# Designing a nanobody against an AP2 domain-containing protein

The starting design was a 113-residue nanobody (VHH) set against a mostly helical face of an AP2 domain-containing protein from Verrucomicrobiales. Residues are numbered sequentially along each chain, not by an antibody scheme.

Target sequence: MEPSRDSRGIVRLDQPKTGTYGWQVRLQRGGVKFARYFADRAAGGPQAAFELACAWRDELLERFAREIAQARVCRTSARNSSGVVGVSRIAIQVPSGAVYFFWQASWSPSPGTRHSIRFSVKRHGEKQAFRLAVEARRDATGL

Starting nanobody: QVQLQESGGGLVQAGGSLRLSCAASGNEESLALMGWYRQAPGKEREFVAAINRRGNTIYADSVKGRFTISRDNAKNTVYLQMNSLKPEDTAVYYCASILDDYWGQGTQVTVSS

Computed backbone of the complex, before any changes:
Amino acid sequence: MEPSRDSRGIVRLDQPKTGTYGWQVRLQRGGVKFARYFADRAAGGPQAAFELACAWRDELLERFAREIAQARVCRTSARNSSGVVGVSRIAIQVPSGAVYFFWQASWSPSPGTRHSIRFSVKRHGEKQAFRLAVEARRDATGL
Amino acid sequence: QVQLQESGGGLVQAGGSLRLSCAASGNEESLALMGWYRQAPGKEREFVAAINRRGNTIYADSVKGRFTISRDNAKNTVYLQMNSLKPEDTAVYYCASILDDYWGQGTQVTVSS
């Protein structure tokens, strides 16, 4: 099979010494790792193993996308409260009802493009997440 | 949690047909990718067929053209129509939530020559 966009996050394992022949899904989203191995022999051939790996990956990514889409992004009244353009506090609510807060830096490195990076308040604390977001934007834009 | 209950197994002559059913309950997100596996005595469990919510299917080469997987999303039930059965198809057949690795207890299929 030709390498394609459909192989994203899927690694071929051909290890004659251990007899390992198959496909391994390796993905990370939101700090969560998703990994699963689909052996050629167990799947009834390398093509079926690849198709299973792709199907598993696709359904996991779809589930994660639905969870994010149901989480609301809320900009707080603290928009530019520090006077730093492009740095804002956001909230993401996942389907479970849990709410996660971030300080987000965003900028446009060229026309028609938009980059952003988020720093978790839970992981870094409020002050440090803000400082990291400010610093990240300054580093990216030179301002 | 997911609970999976297979039914429809039994004894059948070579060339015959059986239809397996898998009633699923629990977290709907876990039912997105469902399938059938089988395990013959002394062998490793092997993949038979899979189906997603949209009806896209995957088959092991050994059953392609003979077996058809289908699902009824309203009933949360997955089916395996097995035609042109061979003695080599003899195994315990397991329903699975492939996405989250849940398994039923299995149903025996025995194909006599």

In CDR3, Leu99 lay against the target's Trp56, Glu59, Leu60 and Arg63, and its backbone hydrogen-bonded to Trp56. Asp100 formed a salt bridge with the target's Arg63, while Ile98 and Asp101 reached Arg36 on a strand. In CDR1, Glu29 met the target's Arg63 and Arg66, and Leu33 rested on Ala55 and Trp56. In CDR2, Arg54 paired with the target's Glu59 and Glu62, and Ile58 covered Glu51 and Leu52. Framework Phe47 contacted the target's Ala42, Ala43 and Leu52.

Every structure here, like every gain, loss or tie, is a computational estimate and not a measurement. Each trial modified the best design so far and was compared with it.

## Trial 1: Asp101Thr

Asp101 in CDR3, which formed a salt bridge with the target's Arg36, became threonine. The variant outperformed the starting design in silico, and the change was carried forward. Thr101 held Arg36 through a hydrogen bond instead. A negative charge seemed unnecessary here, though the contacts did not explain why a neutral residue did better.

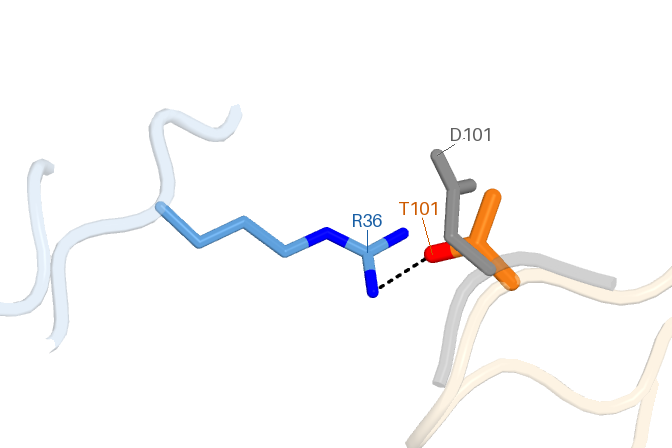
Asp101Thr beside the target's Arg36, with the old side chain in gray, the new one in orange and target residues in blue. Dashes in these pictures mark polar contacts in a single prediction; the text goes by what most predictions agree on, which may be fewer bonds.

## Trial 2: Thr57Ser, Ile98Leu and Leu99Phe

Three changes came together: Thr57Ser in CDR2, and Ile98Leu and Leu99Phe in CDR3. Thr57 had only grazed the target's Glu51, Ile98 had a backbone hydrogen bond to Arg36, and Leu99 sat among Trp56, Glu59, Leu60 and Arg63.

The variant scored far below the best design so far and was dropped. Ser57 made no lasting contact, Leu98 kept the backbone bond, and Phe99 kept leucine's partners while adding a backbone bond to Arg36. Salt bridges appeared elsewhere, but a backbone hydrogen bond between framework Asp61 and the target's Gly44 disappeared. The ring may have fitted leucine's space poorly, although no single change could be blamed.

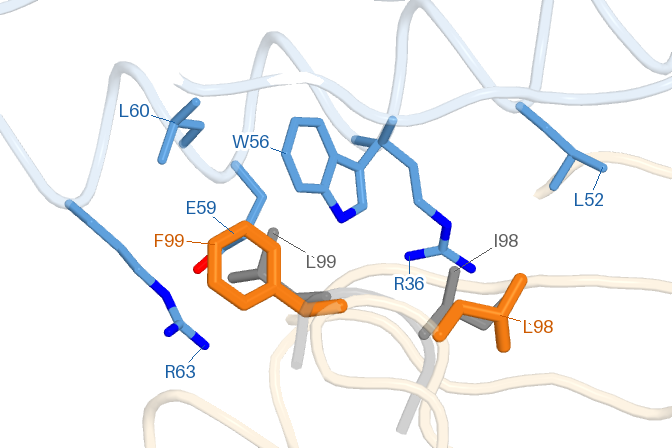
Leu99Phe and Ile98Leu with the target's Arg36, Trp56, Glu59, Leu60 and Arg63.

## Trial 3: Ile98Thr

Threonine replaced CDR3's Ile98, whose backbone bonded to the target's Arg36. The predicted effect was negative, so isoleucine stayed. Thr98 preserved that bond, as expected of a main-chain contact, but the binder's Asp61 lost its link to the target's Gly44. The smaller, more polar side chain may have supported the loop less well; the local contacts gave no explanation.

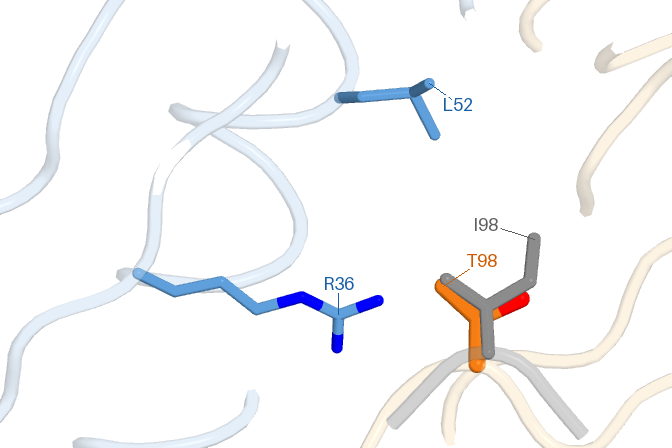
Ile98Thr near the target's Arg36 and Leu52.

## Trial 4: Thr101Ser

Thr101, hydrogen-bonded to the target's Arg36, was trimmed to serine. The two designs scored about level, and threonine was retained. Ser101 hardly reached Arg36, which suggested that the hydrogen bond from this position contributed little.

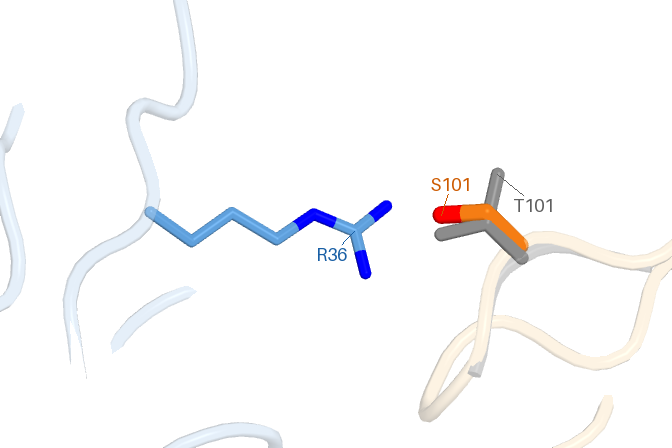
Thr101Ser next to the target's Arg36.

## Trial 5: Ile58Phe

Ile58 in CDR2, then resting on the target's Ala48, Glu51 and Leu52, was changed to phenylalanine. This design was inferior by the score and was set aside. Phe58 lay on Glu51 and Ala55, giving up Ala48 and Leu52. The binder's Asn52 gained contact with Glu59, but its Glu29 left Arg63 and the Asp61 bond to Gly44 broke. Isoleucine's compact, branched shape probably suited the surface around Leu52 better than a flat ring.

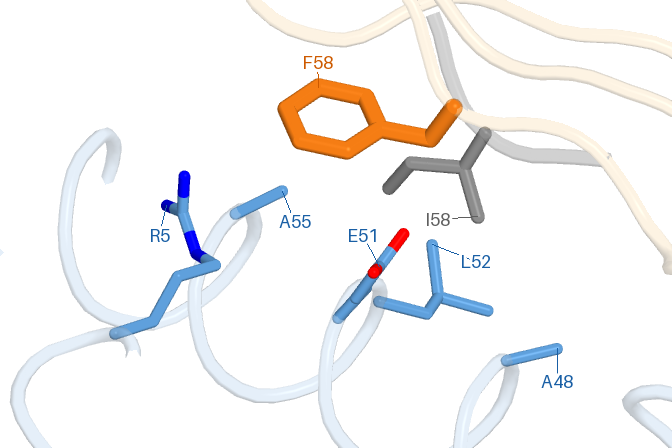
Ile58Phe with the target's Ala48, Glu51, Leu52 and Ala55.

## Trial 6: Ser30Gly, Ala32Ser and Thr101Asp

This trial combined Ser30Gly and Ala32Ser in CDR1 with Thr101Asp in CDR3. Ser30 had no regular partner, Ala32 brushed the target's Glu59, and Thr101 hydrogen-bonded to Arg36.

The predicted effect was roughly neutral, and none of the changes was kept. Gly30 and Ser32 remained as peripheral as their predecessors, while Asp101 restored the salt bridge to Arg36. The binder's Glu29 gained a salt bridge with Arg63 and its Leu33 engaged Glu59, but Asp61 let go of Gly44. Since aspartate had done worse than threonine in the first trial, the CDR1 changes may have offset it.

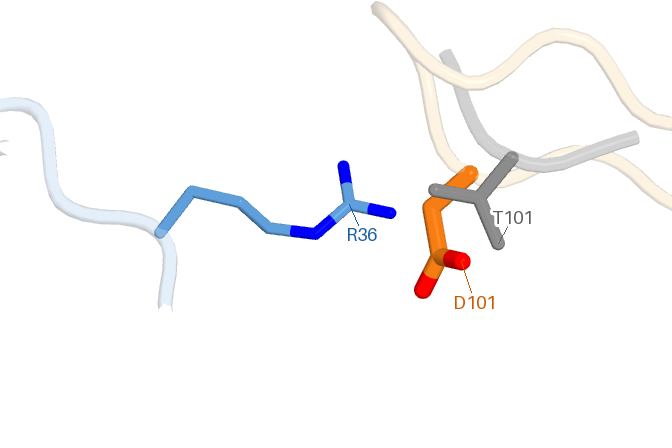
Thr101Asp beside the target's Arg36.

## Trial 7: Glu29Leu, Ile58Thr and Leu99Phe

Each CDR received a change: Glu29Leu, Ile58Thr and Leu99Phe. Glu29 had leaned on the target's Arg63 and paired with Arg66, Ile58 had covered Ala48, Glu51 and Leu52, and Leu99 had occupied the patch around Trp56 and Leu60.

The variant underperformed badly in silico and was discarded. No reliable binding pose emerged, so its contacts could not be read. Phe99 was common to this trial and the second, which made it a suspect without isolating it.

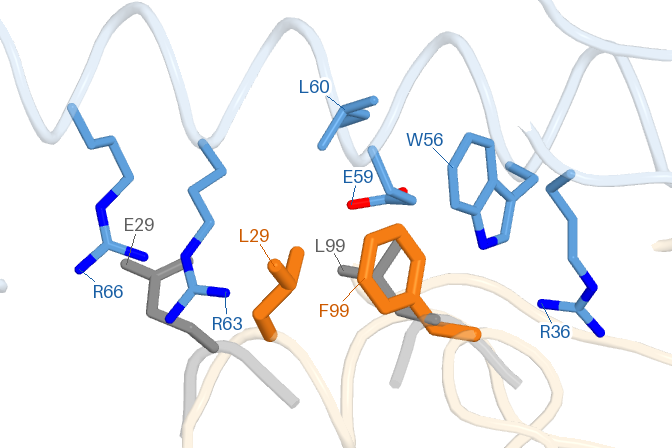
Leu99Phe and Glu29Leu with the target's Trp56, Glu59, Leu60, Arg63 and Arg66.

## Trial 8: Glu29Tyr, Ala32Leu and Thr101Pro

Glu29Tyr and Ala32Leu in CDR1 were joined by Thr101Pro in CDR3. Beforehand, Glu29 contacted the target's Arg63 and Arg66, Ala32 just reached Glu59, and Thr101 bonded to Arg36.

The combination was superior by the score and became the best design so far. Tyr29 lay against Arg63 and Arg66, Leu32 against Glu62 and Arg63, and Pro101 only skimmed Arg36. The binder's Leu33 and Asn52 also closed onto Glu59. Long charged side chains offer carbon-rich stems to pack against, and arginine can stack with an aromatic ring, so broader coverage may have outweighed the lost polar bonds. The credit belonged to the three changes jointly.

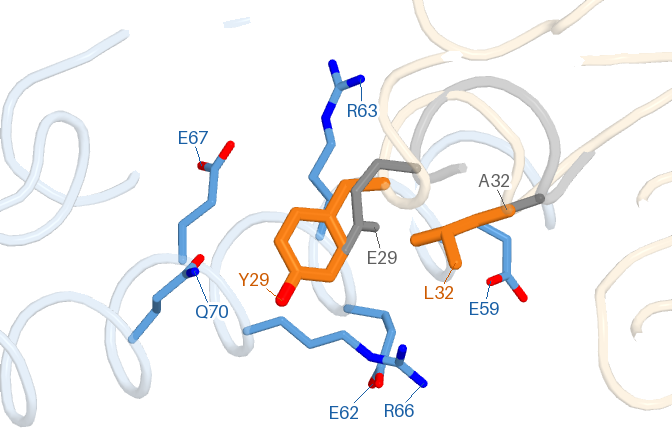
Glu29Tyr and Ala32Leu along the target's Glu59, Glu62, Arg63 and Arg66.

## Trial 9: Ala50Ile

Ala50 in CDR2, in marginal contact with the target's Leu52, was enlarged to isoleucine. The predicted effect was strongly negative, and alanine remained. The variant could not be placed on the target with confidence. There was possibly too little room for a branched side chain between the nanobody and the helix.

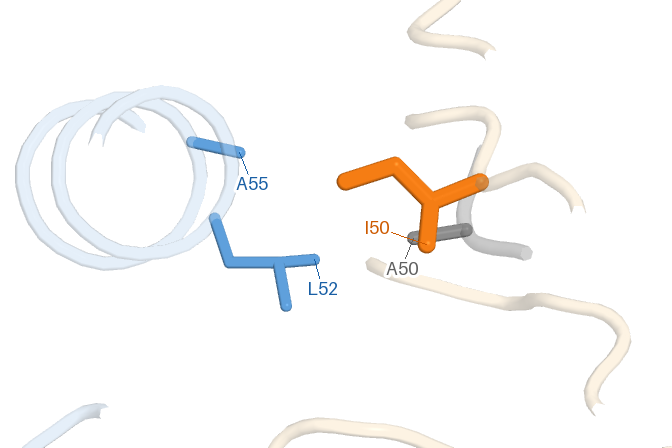
Ala50Ile facing the target's Leu52 and Ala55.

## Trial 10: Tyr29Gln, Leu33Asn and Leu99Glu

The changes were Tyr29Gln and Leu33Asn in CDR1 and Leu99Glu in CDR3. Tyr29 had covered the target's Arg63 and Arg66, Leu33 had touched Ala55 and Glu59, and Leu99 had nestled by Trp56, Glu59, Leu60 and Arg63.

The design scored far below the best design so far and went no further. Its pose was uncertain. Making all three packing residues polar probably removed too much hydrophobic contact, and Glu99 would have brought a negative charge close to the target's Glu59.

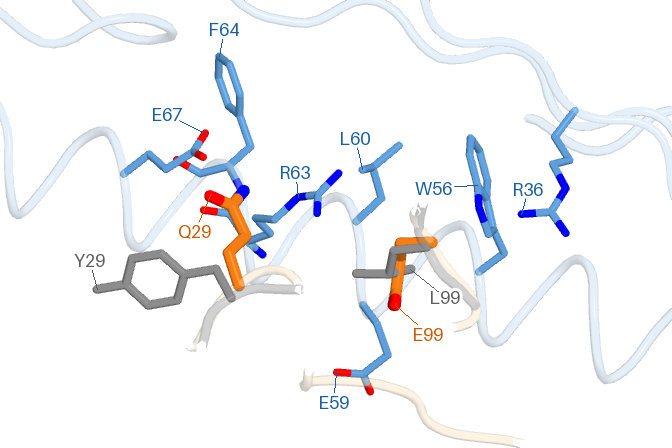
Leu99Glu and Tyr29Gln, laid onto the earlier design's pose, with the target's Trp56, Glu59, Leu60 and Arg63.

## Trial 11: Ser30Trp, Ile58Lys and Leu99Asp

Ser30Trp, Ile58Lys and Leu99Asp altered all three CDRs. Ser30 had lightly touched the target's Arg63, Ile58 lay on Glu51 and Leu52, and Leu99 held its place by Trp56 and Leu60.

By the score, the result was greatly inferior, and it was not kept. No dependable pose was found. Putting charges at two hydrophobic contacts was a plausible cause, though the bulky tryptophan could have contributed.

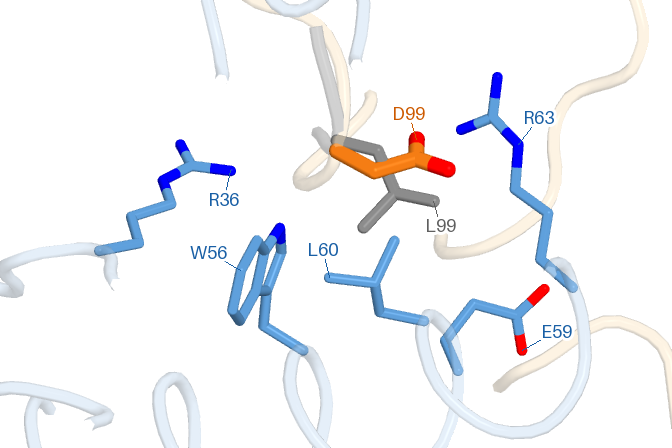
Leu99Asp among the target's Trp56, Glu59, Leu60 and Arg63.

## Trial 12: Asp100Phe

Phenylalanine took the place of CDR3's Asp100, the salt-bridge partner of the target's Arg63. The variant underperformed by a wide margin in silico, so aspartate stayed. The complex had no well-defined arrangement. Losing the charge pair, crowding the loop, or both could account for this.

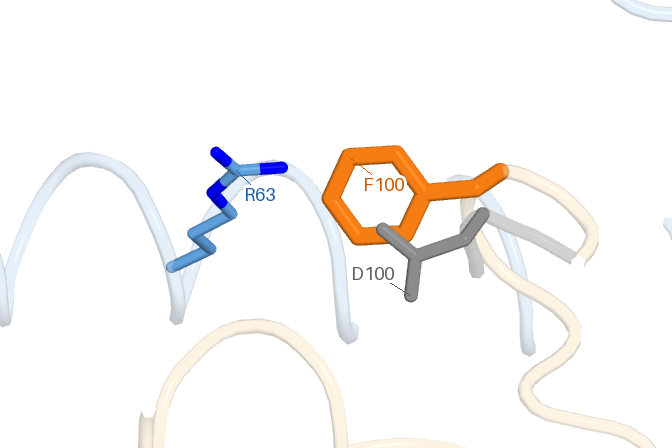
Asp100Phe beside the target's Arg63.

## Trial 13: Ile58Arg

Ile58, lying on the target's Glu51 and Leu52, became arginine. It scored below the best design so far and was dropped.

The pose shifted. Arg58 formed salt bridges with the target's Asp6, Glu51 and Asp58 and lay against Cys54 and Ala55, but also approached the like-charged Arg57. Framework Tyr37 and Glu44 found new contacts. Meanwhile, the binder's Tyr29 left Arg66, Leu32 left Glu62, and Phe47 lost its backbone bond to Ala42. The new charge pairs apparently did not repay that disruption. Like phenylalanine, arginine here lost touch with Leu52.

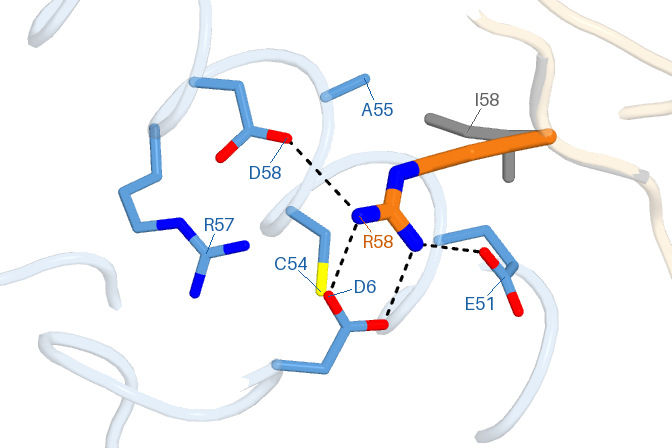
Ile58Arg, with the old binder laid onto the new pose, among the target's Asp6, Glu51, Arg57 and Asp58.

## Trial 14: Leu32Tyr, Arg54Gln and Asp100Arg

This variant carried Leu32Tyr in CDR1, Arg54Gln in CDR2 and Asp100Arg in CDR3. Leu32 had rested on the target's Glu62 and Arg63, while Arg54 and Asp100 formed salt bridges with Glu59 and Arg63, respectively.

The predicted effect was severely negative, and all three changes were discarded. The pose was too uncertain to interpret. Both charge pairs had been removed, and Arg100 would probably have repelled Arg63, but the individual effects could not be separated.

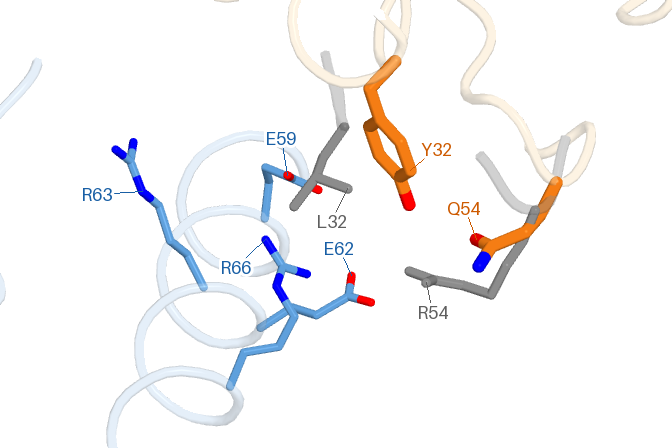
Leu32Tyr and Arg54Gln with the target's Glu59, Glu62, Arg63 and Arg66.

## Trial 15: Asp100Tyr

Asp100, still paired with the target's Arg63, was changed to tyrosine. The design was far inferior by the score and was not adopted. As with phenylalanine, no convincing pose resulted. A hydroxyl on the ring apparently could not stand in for a small, negatively charged side chain.

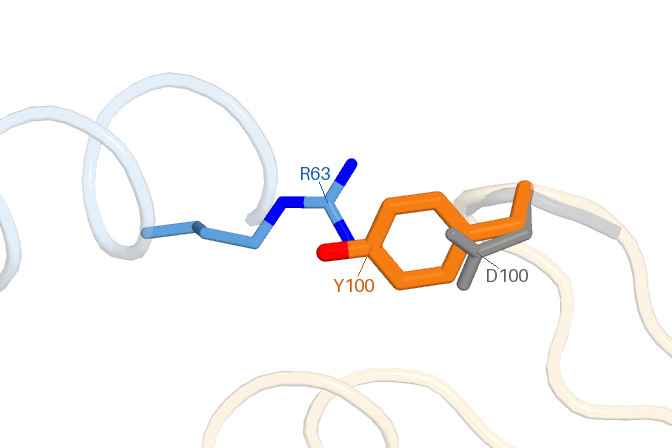
Asp100Tyr, laid onto the earlier design's pose, next to the target's Arg63.

## Trial 16: Leu99Ile

Leu99, in contact with the target's Trp56, Glu59, Leu60 and Arg63, was exchanged for its isomer isoleucine. The variant scored far below the best design so far, and leucine was retained.

Ile99 kept the backbone bond to Trp56, but its packing shrank to Glu59 alone. The binder's Pro101 settled against Arg36, while Leu32 lost Glu62 and Asp61 lost Gly44. Branching closer to the backbone likely kept the side chain from filling leucine's space, suggesting that shape mattered as well as hydrophobicity.

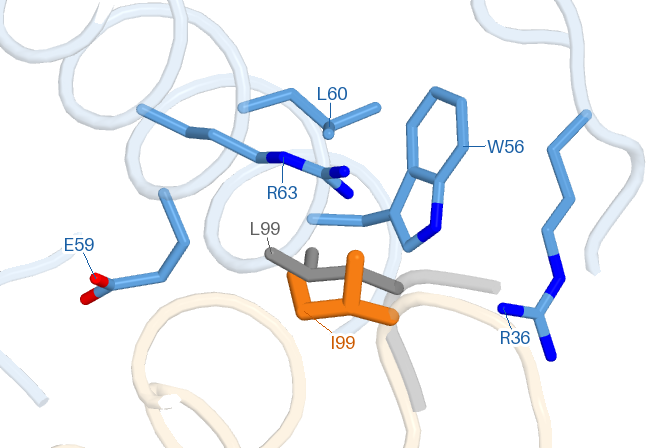
Leu99Ile with the target's Trp56, Glu59, Leu60 and Arg63.

## The resulting design

The best design overall came from trial 8 and differed from the start by Glu29Tyr, Ala32Leu and Asp101Pro. It far outperformed the starting nanobody in silico, with a confidently predicted interface.

Final sequence: QVQLQESGGGLVQAGGSLRLSCAASGNEYSLLLMGWYRQAPGKEREFVAAINRRGNTIYADSVKGRFTISRDNAKNTVYLQMNSLKPEDTAVYYCASILDPYWGQGTQVTVSS

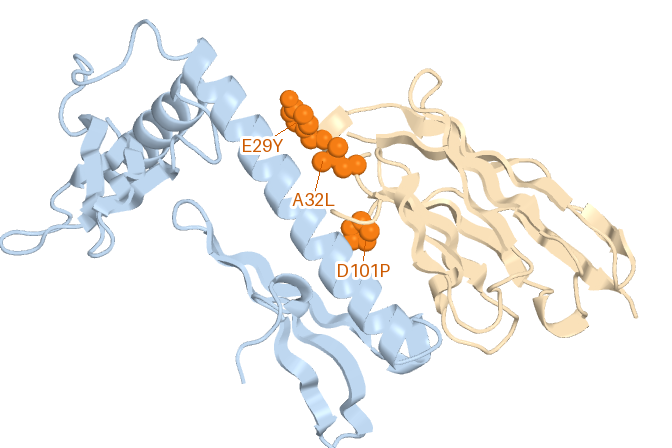
The final complex, with the target in pale blue, the binder in pale orange and the side chains that differ from the start as orange spheres.

## What this target wants from a binder

The predictions favored a CDR3 anchored by Leu99, against the target's Trp56, Glu59, Leu60 and Arg63, and by Asp100, paired with Arg63. Every variant altering either position fared far worse, including the single changes to isoleucine at 99 and to aromatics at 100. Isoleucine was preferred to threonine at 98, whereas position 101 needed neither a charge nor a hydrogen bond to Arg36.

In CDR1, the predictions favored Tyr29 and Leu32, introduced together with Pro101, covering the target's Glu62, Arg63 and Arg66. In CDR2, they favored a small Ala50 and a compact, hydrophobic Ile58 by the target's Leu52; isoleucine at 50 and phenylalanine or arginine at 58 were changes to avoid. The binder's Leu33, Asn52 and Arg54 surrounded Glu59, and framework Phe47 and Asp61 made backbone bonds to Ala42 and Gly44, though none was changed alone. Overall, the predictions favored well-fitted packing along the helix with selected charge pairs, and extra salt bridges did not reliably help.